# Tuning a nanobody against an L7Ae-family protein

The target is an L7Ae/L30e/S12e/Gadd45 family protein from Bacillota.

Target sequence: MPTSMQTLLGFAKKAGKLAAGESAVEAMLKRGIVNLVILAEDLPEKRKSYWLRRCDHLNVDSLTLGTKDELGRALGLSPRSILAVTDTQMAQAIKLKGKQIT

Starting nanobody, numbered sequentially along the chain: QVQLVESGGGLVQAGGSLRLSCAASGYTSSISFYGWFRQAPGKEREGVAAMDLELGILLYADSVKGRFTISRDKGKNTVYLQMDSLKPEDTATYYCAAAVDGEGYSPFDHWGQGTQVTVSS

Co-folded model of the target and the binder:
Amino acid sequence: MPTSMQTLLGFAKKAGKLAAGESAVEAMLKRGIVNLVILAEDLPEKRKSYWLRRCDHLNVDSLTLGTKDELGRALGLSPRSILAVTDTQMAQAIKLKGKQIT
Amino acid sequence: QVQLVESGGGLVQAGGSLRLSCAASGYTSSISFYGWFRQAPGKEREGVAAMDLELGILLYADSVKGRFTISRDKGKNTVYLQMDSLKPEDTATYYCAAAVDGEGYSPFDHWGQGTQVTVSS
Repeated sequence: MPTSMQTLLGFAKKAGKLAAGESAVEAMLKRGIVNLVILAEDLPEKRKSYWLRRCDHLNVDSLTLGTKDELGRALGLSPRSILAVTDTQMAQAIKLKGKQIT
Repeated sequence: QVQLVESGGGLVQAGGSLRLSCAASGYTSSISFYGWFRQAPGKEREGVAAMDLELGILLYADSVKGRFTISRDKGKNTVYLQMDSLKPEDTATYYCAAAVDGEGYSPFDHWGQGTQVTVSS
């Protein structure tokens, strides 16, 4: 995961616009405030499929980015398998950088 | 090496304005992000505003949207934070930070020493 993506994720967390972990993300999805879901690359395929279908059903954008360890480090946390971004502008910036990575 | 020096802090009454400056020096051509953060006593440091130089995008925390503006003077390698309609809850030490592309795995690797902003009722 590029340094610039780590920086953007870290800023989103520090600005109060990124939640981490399955319980937090599920709660935010139920409130309808999520603009982007980020899934770790090393999530088991069954778990990835579950979240992708849930996001599709809720019409919420998703992407796969980094390992659990990389996502955790970007946020100053232990490994995290799933993130939710709750700010439109920050979600758009993350998606743009994600396209540059591939 | 990148060095960052903040200035422009002070005491101001609620509703007032301040402009913070962050002068960058050293190997500044590799900077890909500037950020402003703040920390009040007993609280975690929080992100306030950022400038993504690769995308040309400005980012703001909700608590400051519409009141604070980040900008940059390329010729002076200086980043600014214009703070308008200040509130007592904006009282904090404000830090300028920079990220250099290709360095480290932690967000923002270079930090200034901070400048105090105090907003009185």

Every structure and outcome here is a computed prediction, with no lab measurement behind it.

## CDR2, CDR1 and the surface around target K97

Q: Binder L55, in CDR2, rests against target A93, L96 and K97. What does L55->G do?

A: The predicted effect is negative against the reference, the best design so far, which for now is the starting nanobody. G55 only grazes K97, probably because glycine has no side chain to cover this patch of helix.

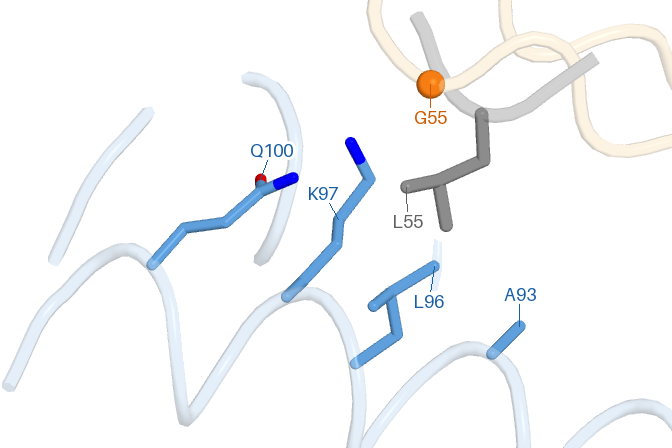
L55->G beside target A93, L96 and K97, with the old side chain gray, the new one orange and target residues blue. These views use one predicted model apiece and draw its polar contacts as dashes; the description keeps to bonds found in a majority of the models.

Q: F33 in CDR1 touches target S4, T7, L8 and K97, and framework A50 meets target F11. What about F33->R with A50->M?

A: The predicted effect is strongly negative. No reliable pose emerges, though charge or extra bulk near greasy L8 and F11 could be responsible.

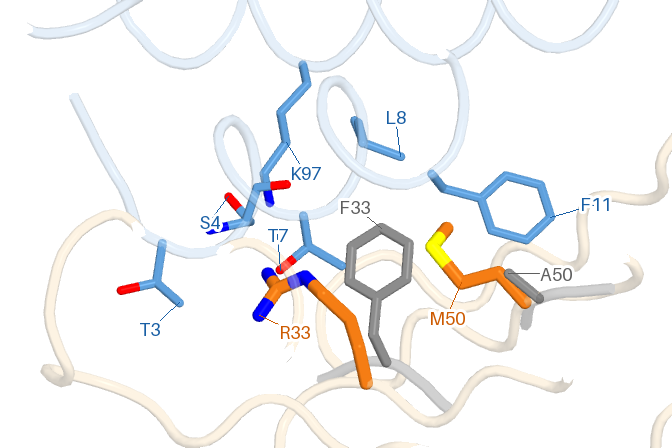
F33->R and A50->M near target T7, L8, F11 and K97.

Q: E54 in CDR2 forms a salt bridge with target K97, while G104 in CDR3 brushes target T3. How do E54->F and G104->V fare?

A: Together they have a negative predicted effect. F54 leans on target Q100, V104 skims T3 and Q6, and binder P107 shifts from target G10 to T7. Losing the charge pair is a plausible cause.

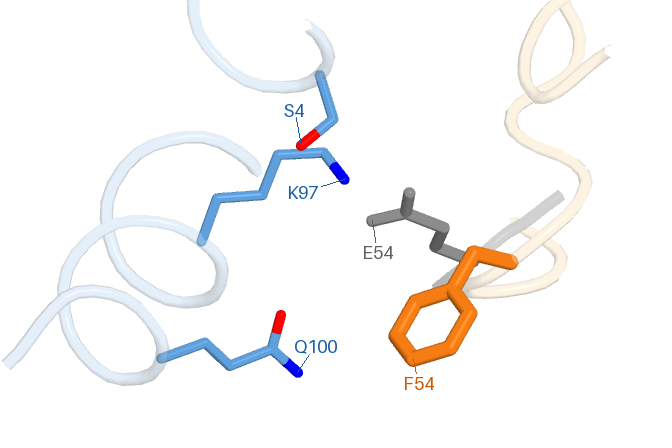
E54->F with target S4, K97 and Q100.

## CDR3 beside target T3

Q: G102 in CDR3 lightly touches target T3. Does G102->S matter?

A: The predicted effect is neutral, so the reference stays. S102 remains at the fringe of T3, and binder P107 gains contact with target T7 without evident benefit.

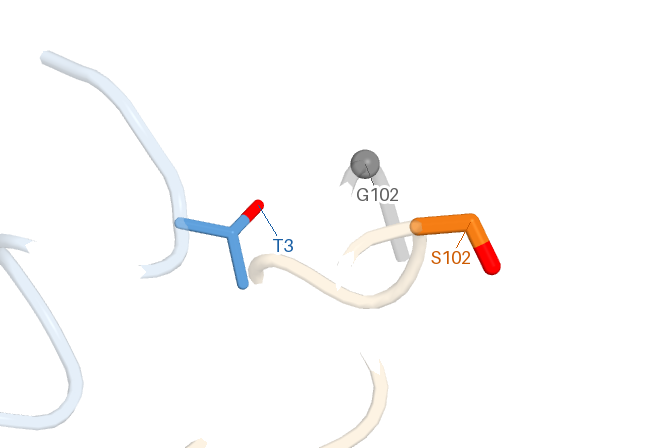
G102->S next to target T3.

Q: Binder E103 also just reaches target T3. What does E103->D bring?

A: This trial is neutral too, and the change is dropped. The shorter acid has no lasting target contact, suggesting that the original touch contributes little.

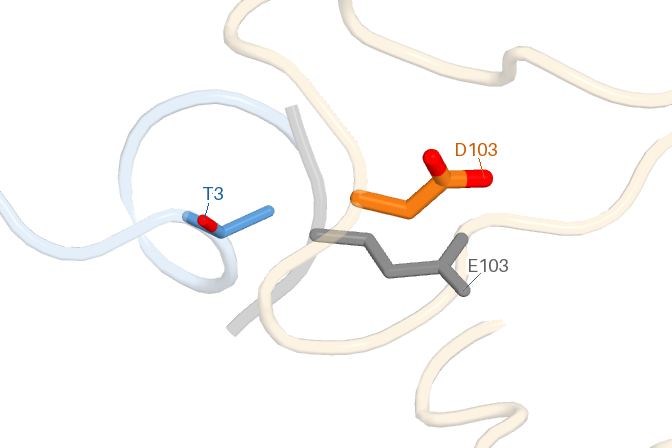
E103->D next to target T3.

## The loops over the target's helices

Q: Binder L55 covers target A93, L96 and K97, and G102 grazes T3. What follows from L55->F with G102->L?

A: The pair is negative in the prediction. F55 meets K97 and Q100 but leaves A93 and L96, while L102 finds no steady partner. The ring may fit leucine's patch poorly.

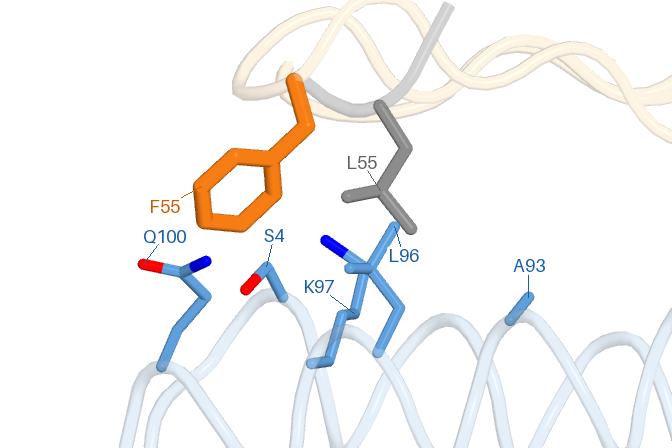
L55->F among target A93, L96, K97 and Q100.

Q: In CDR2, E54 pairs with target K97 and I57 lies against target A93. What about E54->Q with I57->P?

A: A large negative effect is predicted, and the binder cannot be placed with confidence. Glutamine removes a charge and proline restricts the backbone; either might unsettle the loop.

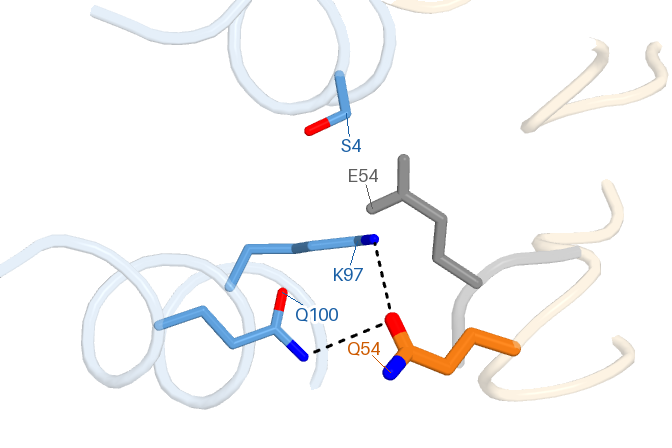
E54->Q with target S4, K97 and Q100.

Q: D52 in CDR2 also forms a salt bridge with target K97, beside L55 on A93, L96 and K97. How do D52->S and L55->I fare?

A: Their predicted effect is strongly negative. With no dependable pose, the lost charge is only a suspect, as is isoleucine's different shape.

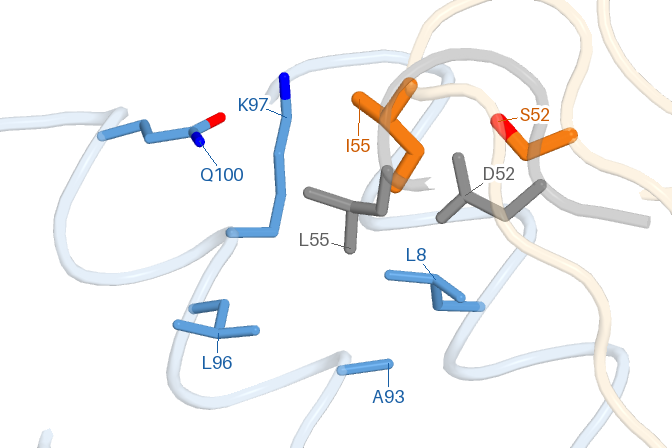
D52->S and L55->I near target L8, A93, L96 and K97.

Q: What does L55->V alone do at the binder's contact with target A93, L96 and K97?

A: The prediction is neutral, and the reference keeps leucine. V55 holds A93 and L96 but loses K97, so a smaller hydrophobic group seems adequate. Binder F33 also trades target S4 and K97 for F11, and G102 gains a backbone hydrogen bond to T3.

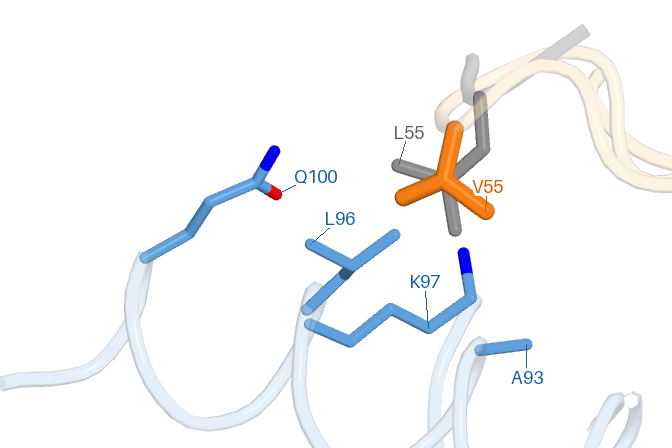
L55->V facing target A93, L96 and K97.

Q: Binder F33 spans target S4, T7, L8 and K97, and P107 in CDR3 sits on target G10. What about F33->L with P107->A?

A: The predicted effect is strongly negative. The pose is too uncertain for contacts to explain why.

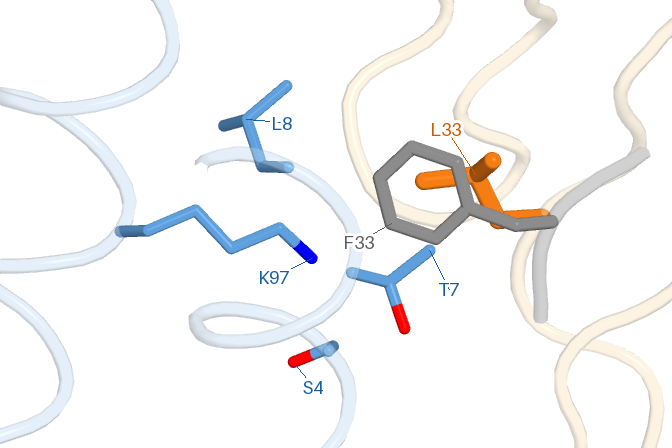
F33->L near target S4, T7, L8 and K97.

Q: How does F33->I alone fare against the same target residues, S4, T7, L8 and K97?

A: Its predicted effect is negative. I33 keeps S4, T7 and L8 but no longer reaches K97. A shorter side chain that branches near the backbone may fill this space less well.

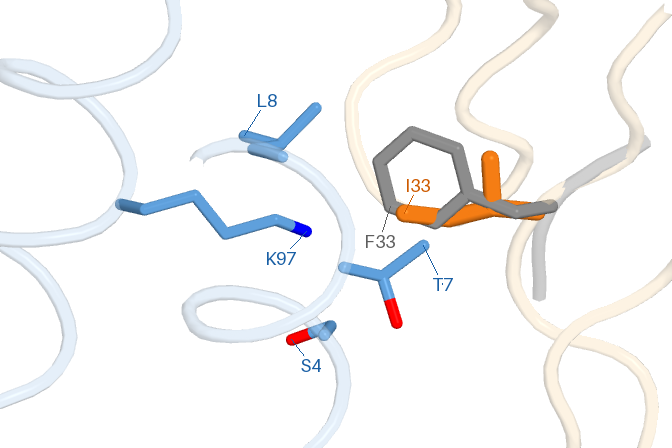
F33->I near target S4, T7, L8 and K97.

Q: L59 in CDR2 nestles against target F11, Q89 and M90, while binder P107 touches G10. What do L59->K and P107->I do?

A: They have a large negative predicted effect, leaving no trustworthy pose. Burying lysine's charge beside F11 and M90 could be costly, as could isoleucine's bulk against the helix.

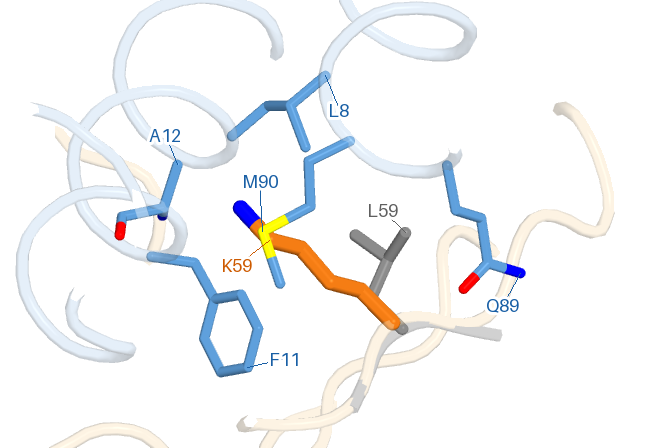
L59->K laid onto the reference's pose, near target L8, F11, Q89 and M90.

## CDR3 and CDR1 along the target's first helix

Q: S106 in CDR3 has no steady contact with the target. What does S106->P do?

A: The predicted effect is positive, and this design becomes the reference. P106 has no steady partner either, so contacts do not explain the gain. Proline may stiffen the loop in a useful shape.

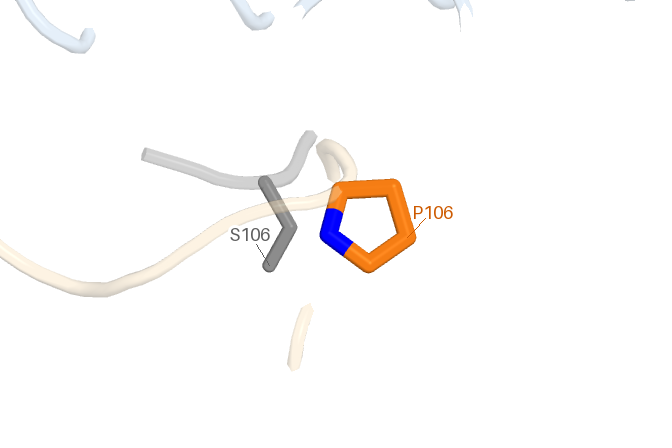
S106->P, with no target residue close enough to draw.

Q: In CDR1, S32 has no lasting target contact, while F33 touches target S4, T7, L8 and K97. What about S32->H with F33->M?

A: The pair has a positive predicted effect, and both changes join the reference. H32 lies against T3, S4 and T7 and hydrogen-bonds to T7, while M33 keeps T7 and L8. Binder Y105 moves from target R73 to G76. Histidine's added grip may offset the narrower coverage at 33, though neither change is tested alone.

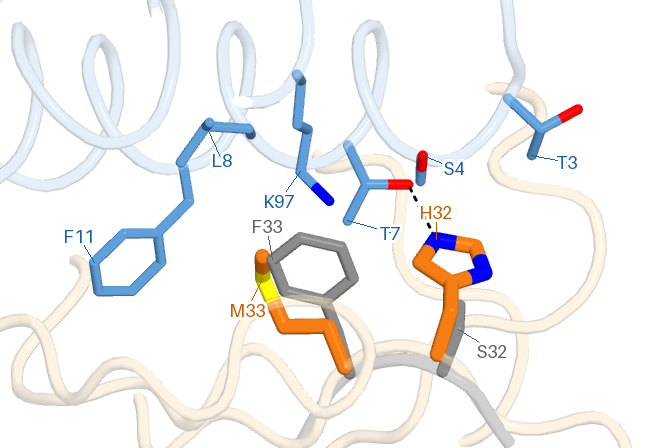
S32->H and F33->M along target T3, S4, T7 and L8.

Q: In CDR3, Y105 touches target K14, L75 and G76, and P107 now meets target T7 and G10. How do Y105->L and P107->Y fare?

A: The predicted effect is negative. L105 merely brushes T3, and Y107 contacts T7 and A74. The new tyrosine apparently cannot replace the packing lost at 105.

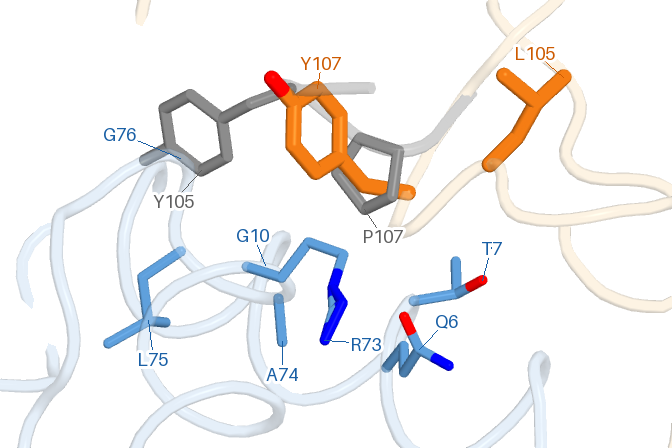
Y105->L and P107->Y near target T7, G10, A74, L75 and G76.

## CDR2 and CDR3 across the helical face

Q: Binder L55 still covers target A93, L96 and K97, while G102 skims T3, Q6 and T7. What about L55->I with G102->K?

A: The prediction is strongly negative. I55 keeps the same partners, K102 grazes T3 and binder Y105 regains target R73, so the contacts offer little explanation for so large a drop.

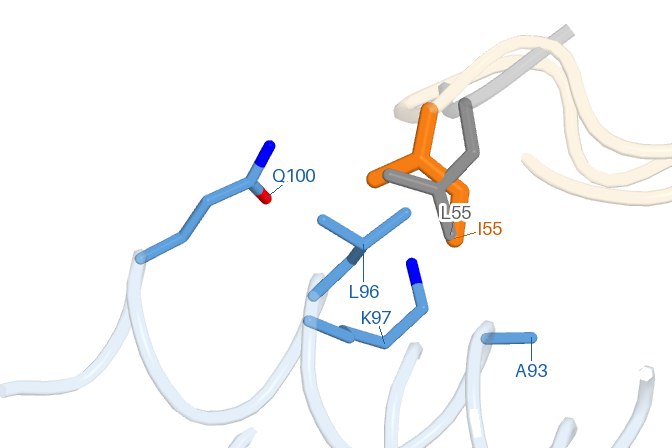
L55->I facing target A93, L96 and K97.

Q: Binder L59 touches target F11, Q89 and M90, and P107 rests on T7 and G10. What follows from L59->H with P107->G?

A: The predicted effect is positive, and both changes enter the reference. H59 fits against L8, F11 and M90, and G107 makes a backbone hydrogen bond to T7. Binder P106 now reaches G10. At target K17, binder Y60 gains a backbone hydrogen bond, although D62 loses its packing and K65 brings a like charge close. Glycine may let CDR3 settle while histidine's ring suits the hydrophobic patch, but their contributions cannot be separated.

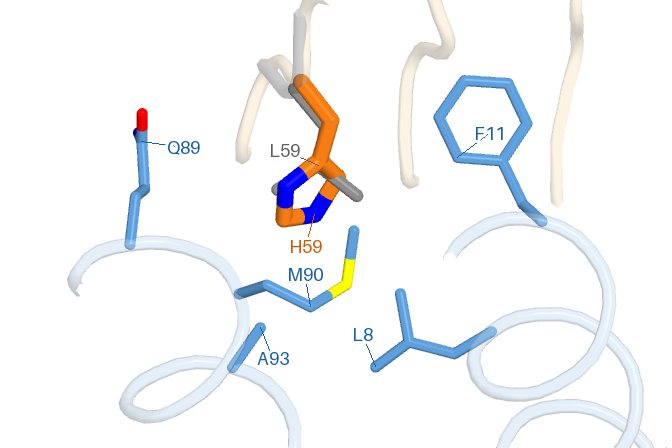
L59->H among target L8, F11, Q89 and M90.

## The whole interface

The best design carries S32->H, F33->M, L59->H, S106->P and P107->G. Together their predicted effect is strongly positive relative to the start, and the interface is modelled with confidence.

Final sequence: QVQLVESGGGLVQAGGSLRLSCAASGYTSSIHMYGWFRQAPGKEREGVAAMDLELGILHYADSVKGRFTISRDKGKNTVYLQMDSLKPEDTATYYCAAAVDGEGYPGFDHWGQGTQVTVSS

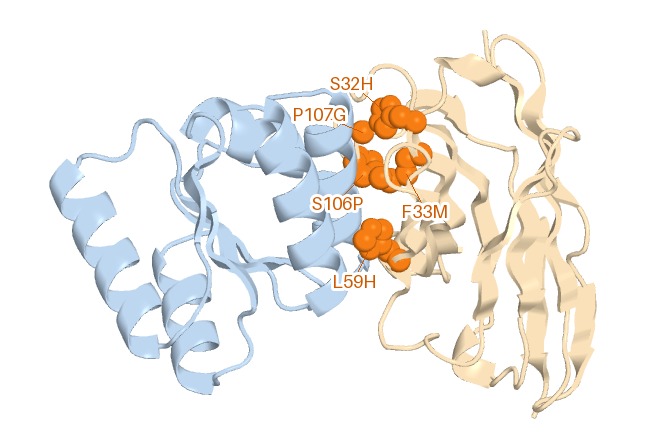
The final complex, with the target pale blue, the binder pale orange and side chains that differ from the start as orange spheres.

The predictions favor close coverage of the target's first helix. Binder F37, A50, H59 and F108 surround target F11, while H32 and M33 offer a hydrogen-bonding ring and a flexible hydrophobic chain around T7 and L8. In CDR3, they favor aromatic Y105 reaching target K14, L75 and G76, followed by proline and glycine. Framework R45 and G47 add backbone hydrogen bonds to K14.

On the neighboring helix, the favored binder keeps acids at 52 and 54 for target K97, isoleucine at 57 against A93, and leucine or valine at 55 over A93 and L96. Binder D62 and K65 form salt bridges with target K17 and D87, though no trial tests them.

The predictions argue against glycine at 55 and isoleucine at 33. More tentatively, since the evidence comes from paired changes, they disfavor removing the CDR2 acids or Y105, positive charges at 33, 59 or 102, phenylalanine or isoleucine at 55, proline at 57, and bulky side chains at 50 or 107.